The target is an acyl-CoA thioesterase from Gemmatimonadales.

Target sequence: MSSDLGRSRDNAFRIHLTVAASDLDEMRHVNNVVYVQWVLQAAVAHWETVAPAATRAELAWAARRHEIDYLLPAFLGDEIMVVTWIGGAEGLTFERFAEVRFADGRVAAKSRTLWVPIDPRTGRPKRVSAEVRGLFSV

Starting nanobody, numbered sequentially rather than by an antibody scheme: EVQLQESGGGLVQAGGSLRLSCAASGSTFGIILTGWYRQAPGKQREVVAVILSDGDTHYVDSVKGRFTISRDNAKNTVYLQMNSLKPEDTAVYYCNVLKLGGSRSQEWGKGTLVTVSS

The two are predicted to dock like this:
Amino acid sequence: MSSDLGRSRDNAFRIHLTVAASDLDEMRHVNNVVYVQWVLQAAVAHWETVAPAATRAELAWAARRHEIDYLLPAFLGDEIMVVTWIGGAEGLTFERFAEVRFADGRVAAKSRTLWVPIDPRTGRPKRVSAEVRGLFSV
Amino acid sequence: EVQLQESGGGLVQAGGSLRLSCAASGSTFGIILTGWYRQAPGKQREVVAVILSDGDTHYVDSVKGRFTISRDNAKNTVYLQMNSLKPEDTAVYYCNVLKLGGSRSQEWGKGTLVTVSS
């Protein structure tokens, strides 16, 4: 069996970053827009890490719904870990969770995104192979 | 690959308006976020507004109520309508997309200059 990476909260996929000056608003805390960007970047990084190149060439994803809760402010120089995992699937929809965490484990933001696999040539929804579903344990 | 072309920049008096366009071409399916960024001289590039594939929009506080991001799917174009412009809005404005799928996940435009005179 390959890695279970990103298949559960206990084995979530992770990216690390440090808050830069460009991430701040005029009040000197991280803009809420930046949290959305970090969460989506983590989803992209996870997919690019686990999906074979042939699969990535034949499959894209669209967000049907994106939900985010902003819990704590972040500031210049904070060390951030964005963790993400797949919760489940129903029909064509895949449920992805993410948490934006500080180094000490506190959660600055939580998100839930409903993803639909699409044909990158036509934009139409498509079913994914058993191999792809296996990447996410669904 | 996705290619991005910004347009609509220029010189405008304070209080005026401009509409920026970001036209996307190439492999445009799978774009999950399109954003406008700006970089003033001597400063770091910063996000201004984003539009997600589900249509949801988000703005930084400094532009709320003055700027509107929108999308025309038929033209594969995202717009930034900038009203009530201030000298501090002077910057090069860049379009960026984030894709989920395909071979490259992020692409930047070349930028369009906006100058707001007092």

All structures here were computed, and the binding outcomes come from assessing those modelled interfaces, not from measurements.

The first design carried L98→F + S105→N, both in CDR3, and predicted binding was greatly reduced. In the starting nanobody, L98 rested against the target's helical residues L40, Q41 and V44, while S105 hydrogen-bonded to target E48. The mutant could not be placed reliably on the target, so there were no new contacts to inspect. A phenyl ring may have been too bulky against the helix, but the two mutations' effects could not be separated.

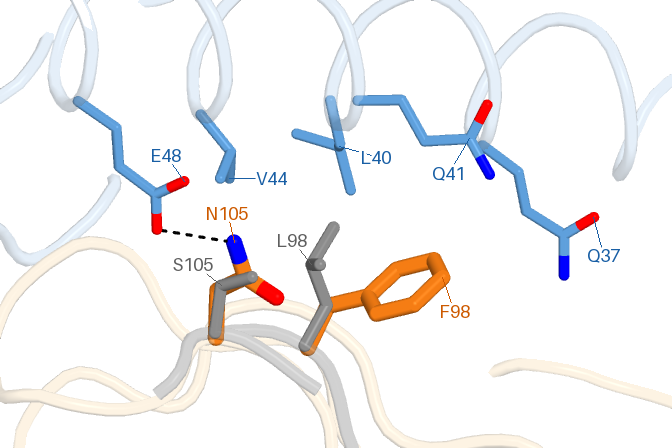
L98→F + S105→N near target L40, Q41, V44 and E48, with old side chains in gray, new ones in orange and target residues in blue. These views use one predicted model apiece and draw its polar contacts as dashes; the text counts only contacts that most of the models share.

G101→K, again made on the starting nanobody, sharply reduced predicted binding. This CDR3 glycine had only brushed target W47, R56, L59 and A60, yet the lysine version had no dependable binding mode. Glycine fits tight spaces and allows backbone angles that other residues disfavor, and the loop may have needed either property.

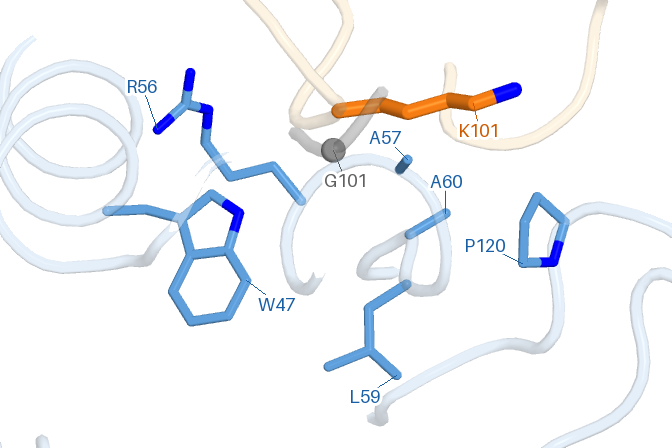
G101→K beside target W47, R56, L59 and A60.

With G102→W, predicted binding fell far below that of the start. The backbone of G102 had hydrogen-bonded to the backbone of target R56, and the mutant gave no trustworthy complex. Such a bond needs the two main chains close together, which a large indole might prevent by crowding the site or reshaping the loop.

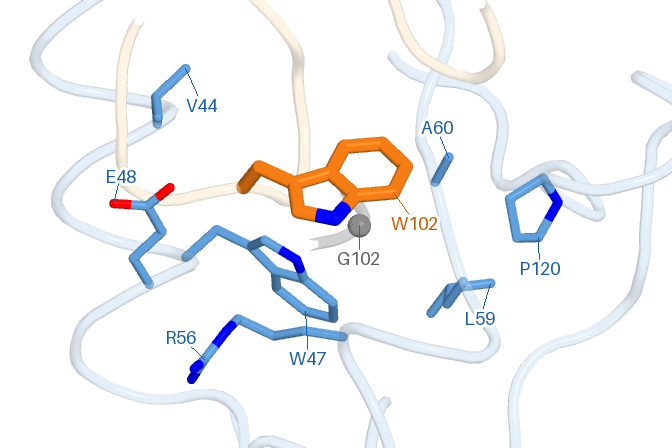
G102→W laid onto the earlier design's pose, near target W47, E48, R56 and L59.

Pairing F29→A in CDR1 with S53→D in CDR2 left predicted binding much reduced. F29 had covered the target loop of P120, R121, T122 and G123, and S53 had hydrogen-bonded to the backbone of target A63. Alanine removed the ring and aspartate added a charge, but with the mutant's placement uncertain, this design alone could not show which mattered.

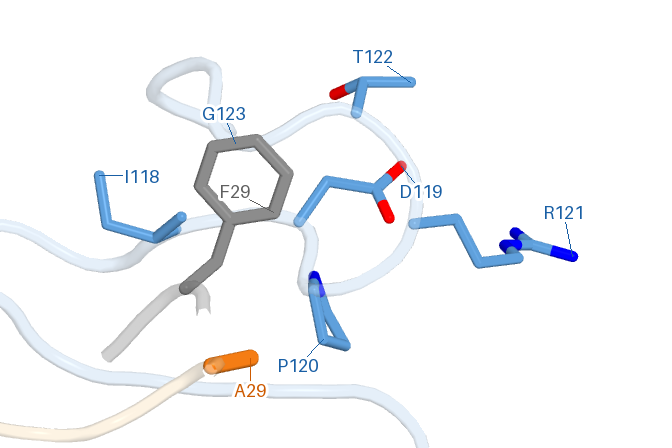
F29→A beside the target stretch from I118 to G123.

L98→I reduced predicted binding. Where leucine had sat against target L40, Q41 and V44, isoleucine only grazed V44. Elsewhere, binder Y37 gained packing against target Q37, while binder L52 lost its contact with target L40. The two side chains are equal in size, but isoleucine branches nearer the backbone, so the problem was probably shape.

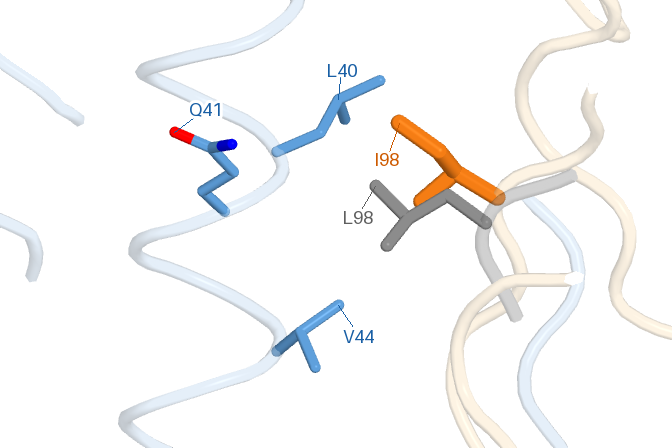
L98→I facing target L40, Q41 and V44.

A large reduction in predicted binding followed F29→S + L100→G. L100, in CDR3, had nestled among target V44, W47, W61 and W115 and made a main-chain hydrogen bond with W61. Glycine removed that side chain, while serine took the aromatic ring away from the target's P120 loop. No convincing complex emerged, plausibly because hydrophobic contact was stripped from both places, although neither mutation was tested alone.

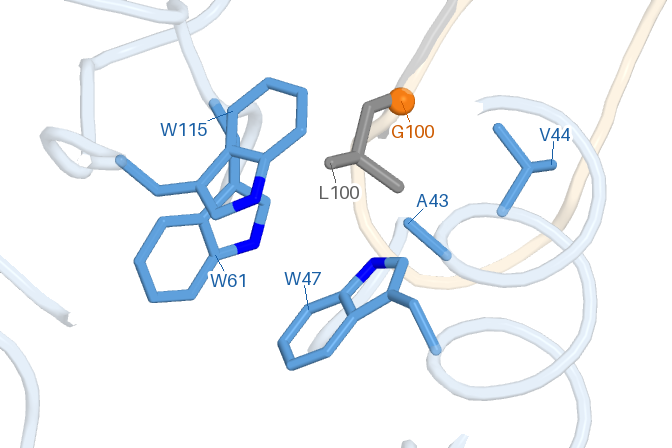
L100→G laid onto the earlier design's pose, among target A43, V44, W47, W61 and W115.

For L98→A, predicted binding was strongly reduced. The model found no reliable arrangement for this variant. A methyl group was presumably too short to reach across target L40, Q41 and V44 as leucine had.

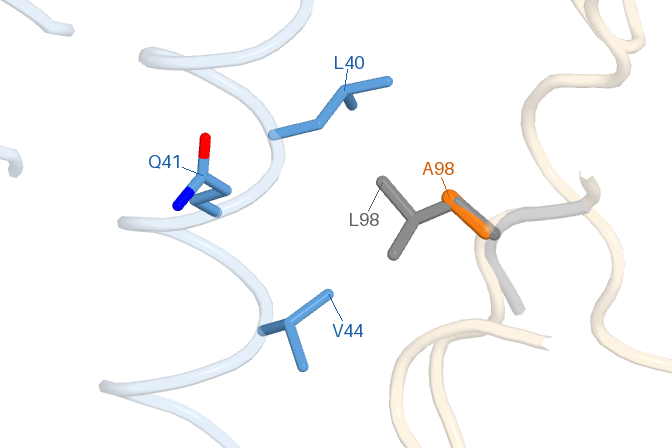
L98→A next to target L40, Q41 and V44.

L98→Y greatly reduced predicted binding, so the starting nanobody remained the current lead. Leucine's fit against target L40, Q41 and V44 again gave way to an uncertain complex. With the smaller, β-branched and aromatic replacements all faring worse, this stretch of helix appeared to need leucine's particular reach and shape, beyond simple hydrophobicity.

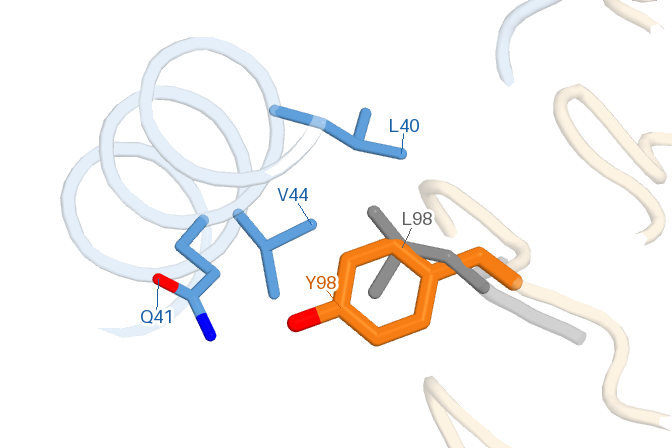
L98→Y alongside target L40, Q41 and V44.

The next design combined S53→D + L100→F, and predicted binding improved. F100 kept leucine's contacts with target V44, W47, W61 and W115, including the backbone bond to W61, and also reached A43. A larger, flat ring plausibly filled this tryptophan-lined pocket better. D53 retained the hydrogen bond to the backbone of target A63 and added packing against A62 and A63. Binder G102 gained a backbone bond to target L59, while binder L52 lost contact with target L40 and binder S105 lost its bond to target E48.

Neither mutation could be credited alone, and both were carried forward in the current lead. Since D53 was acceptable here, F29→A became the likelier cause of the earlier drop with F29→A + S53→D.

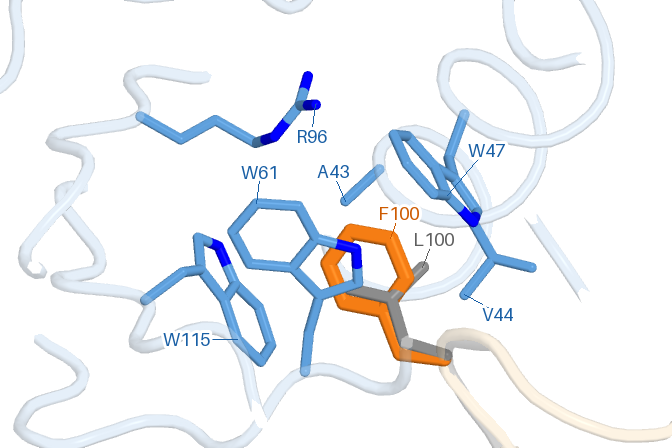
L100→F among target A43, V44, W47, W61 and W115.

Adding I32→L in CDR1 reduced predicted binding by a wide margin. Leucine lay against target L40 and W115 just as isoleucine had, and the only contact lost was a hydrogen bond elsewhere, between framework Q44 and target S22. The contacts did not really explain so large a drop. Isoleucine's branching may have helped hold CDR1 in shape.

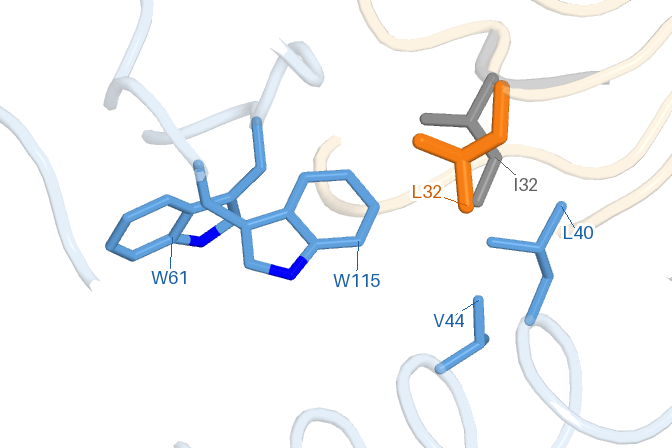
I32→L near target L40, V44, W61 and W115.

Y59→R + S103→D improved predicted binding, and this design became the current lead. Position 59 in CDR2 only skimmed target V33 as either tyrosine or arginine, and position 103 in CDR3 had no persistent target contact before or after. Direct contacts therefore offered no explanation. An effect on loop conformation or charge distribution was possible, from either mutation or both.

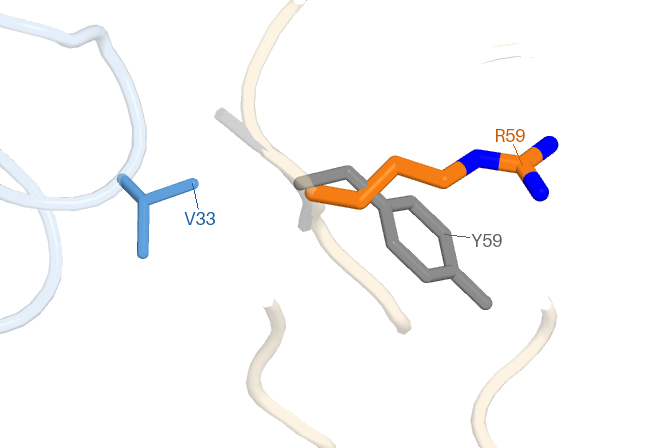
Y59→R beside target V33.

Predicted binding was heavily reduced by D53→K. In the current lead, D53 sat against target A63 and hydrogen-bonded to both its backbone and target H66, whereas the lysine variant could not be positioned with confidence. Serine and aspartate are both short and can accept hydrogen bonds. Lysine's long, positive side chain probably could not reproduce that arrangement, and nearby target R64 may have repelled it.

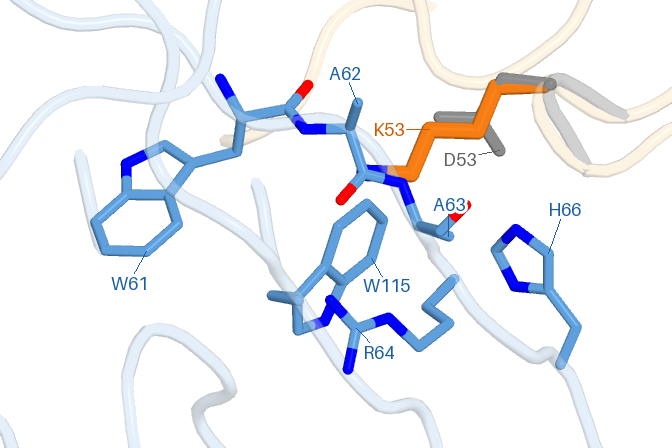
D53→K laid onto the earlier design's pose, near target A62, A63, R64 and H66.

F29→L + H58→F left predicted binding essentially unchanged, and neither mutation was kept. L29 still met target P120 and G123 but gave up R121 and T122. In CDR2, F58 contacted target V33 and V36, where histidine in the current lead had packed against V36 alone. A small loss may have offset a small gain, or both mutations may have been nearly neutral.

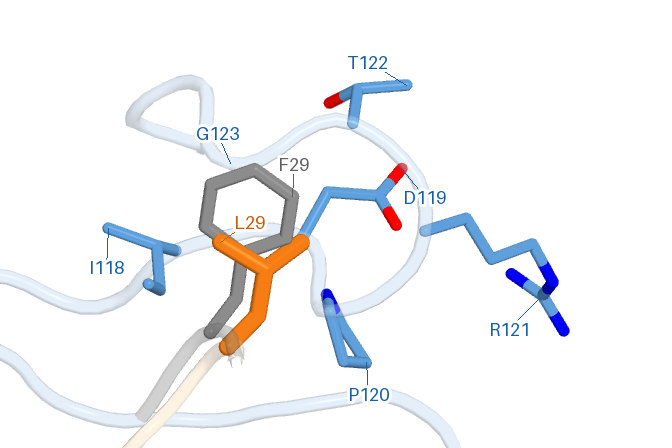
F29→L beside target P120, R121, T122 and G123.

G30→L + R59→G brought a steep reduction in predicted binding. G30 in CDR1 had lightly touched target A60, W61 and I118, and leucine instead leaned on target P120. Position 59 stayed peripheral, with glycine making only glancing contact with target N31 and V33. Binder D54 also lost its hydrogen bond to the backbone of target H66. Removing one glycine and introducing another could have disturbed either loop, but the contacts did not identify the cause.

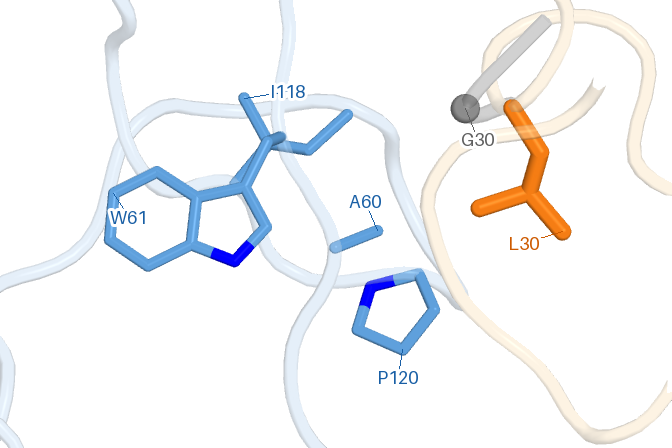
G30→L near target A60, W61, I118 and P120.

With D54→N in CDR2, predicted binding improved, and the mutation joined the current lead. Aspartate had packed against target H66 and hydrogen-bonded to its backbone, while asparagine made only faint contact with target A63, R64, R65 and H66. The gain thus came with less direct contact, which left it unexplained. One possibility is that a neutral amide was easier to shield from water, or sat more comfortably beside the binder's negative D53.

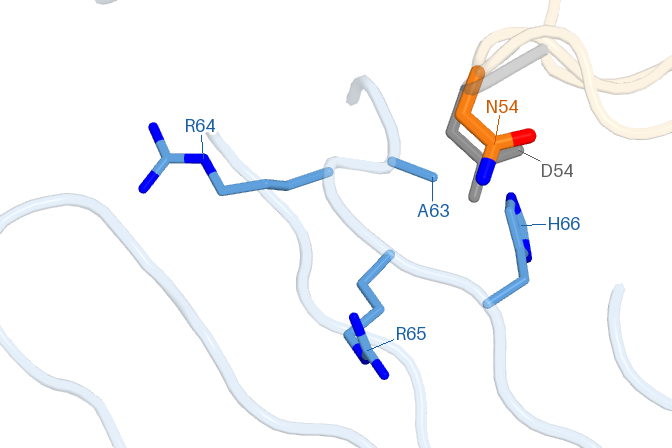
D54→N alongside target A63, R64, R65 and H66.

N54→P reduced predicted binding and was not carried forward. Proline settled against target A63, which asparagine had only brushed, but neighboring D53 lost both its packing and its backbone hydrogen bond there. Binder S62 also lost contact with target E26. Proline's constrained backbone probably bent CDR2 enough to dislodge D53.

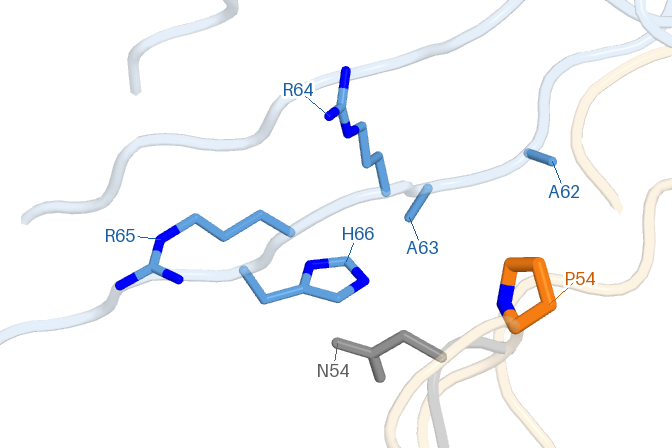
N54→P near target A62, A63, R64, R65 and H66.

The best design overall carried S53→D + D54→N + Y59→R + L100→F + S103→D. Its predicted binding was greatly improved over the start, and its interface was modelled with confidence.

Final sequence: EVQLQESGGGLVQAGGSLRLSCAASGSTFGIILTGWYRQAPGKQREVVAVILDNGDTHRVDSVKGRFTISRDNAKNTVYLQMNSLKPEDTAVYYCNVLKFGGDRSQEWGKGTLVTVSS

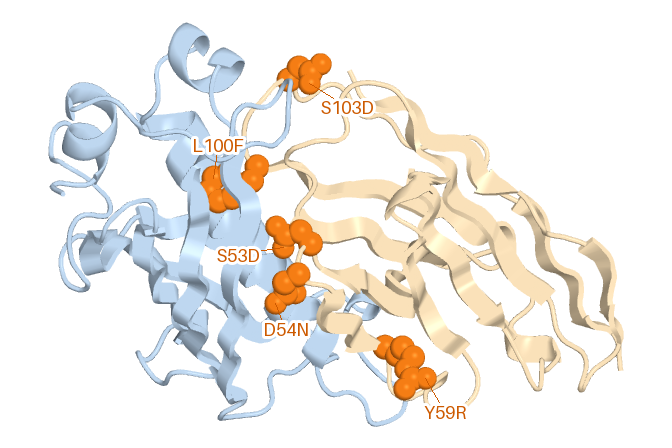
The whole final complex, with the target in pale blue, the binder in pale orange and the side chains that differ from the start as orange spheres.

For this target, the predictions favored a closely fitted hydrophobic center. Binder F100 occupied the pocket of target A43, V44, W47, W61 and W115, though its benefit was only seen together with D53. Binder L98 lay along target L40, Q41 and V44, and binder I32 met target L40 and W115. Position 29 appeared to need a sizeable hydrophobic side chain against the target's P120 loop, with phenylalanine retained and leucine tolerated alongside F58.

Around that center, they favored glycines at binder positions 101 and 102, the latter bonding to the backbone of target R56 and L59, a short hydrogen-bonding residue at 53 facing target A63, and asparagine over aspartate or proline at 54. In the final model, binder V47, V50, L52, H58 and V60 also covered the target patch around V33 and V36, binder Y37 hydrogen-bonded to target Q37, and binder R104 formed a salt bridge with target E48, though none of these was tested alone.

The predictions argued against swapping leucine and isoleucine at binder position 32 or 98, shrinking 98 or making it aromatic, putting large side chains on the CDR3 glycines, and placing lysine at 53 or proline at 54. Small residues at 29 or 100 and the G30→L + R59→G combination also looked best avoided, although that evidence came only from paired mutations.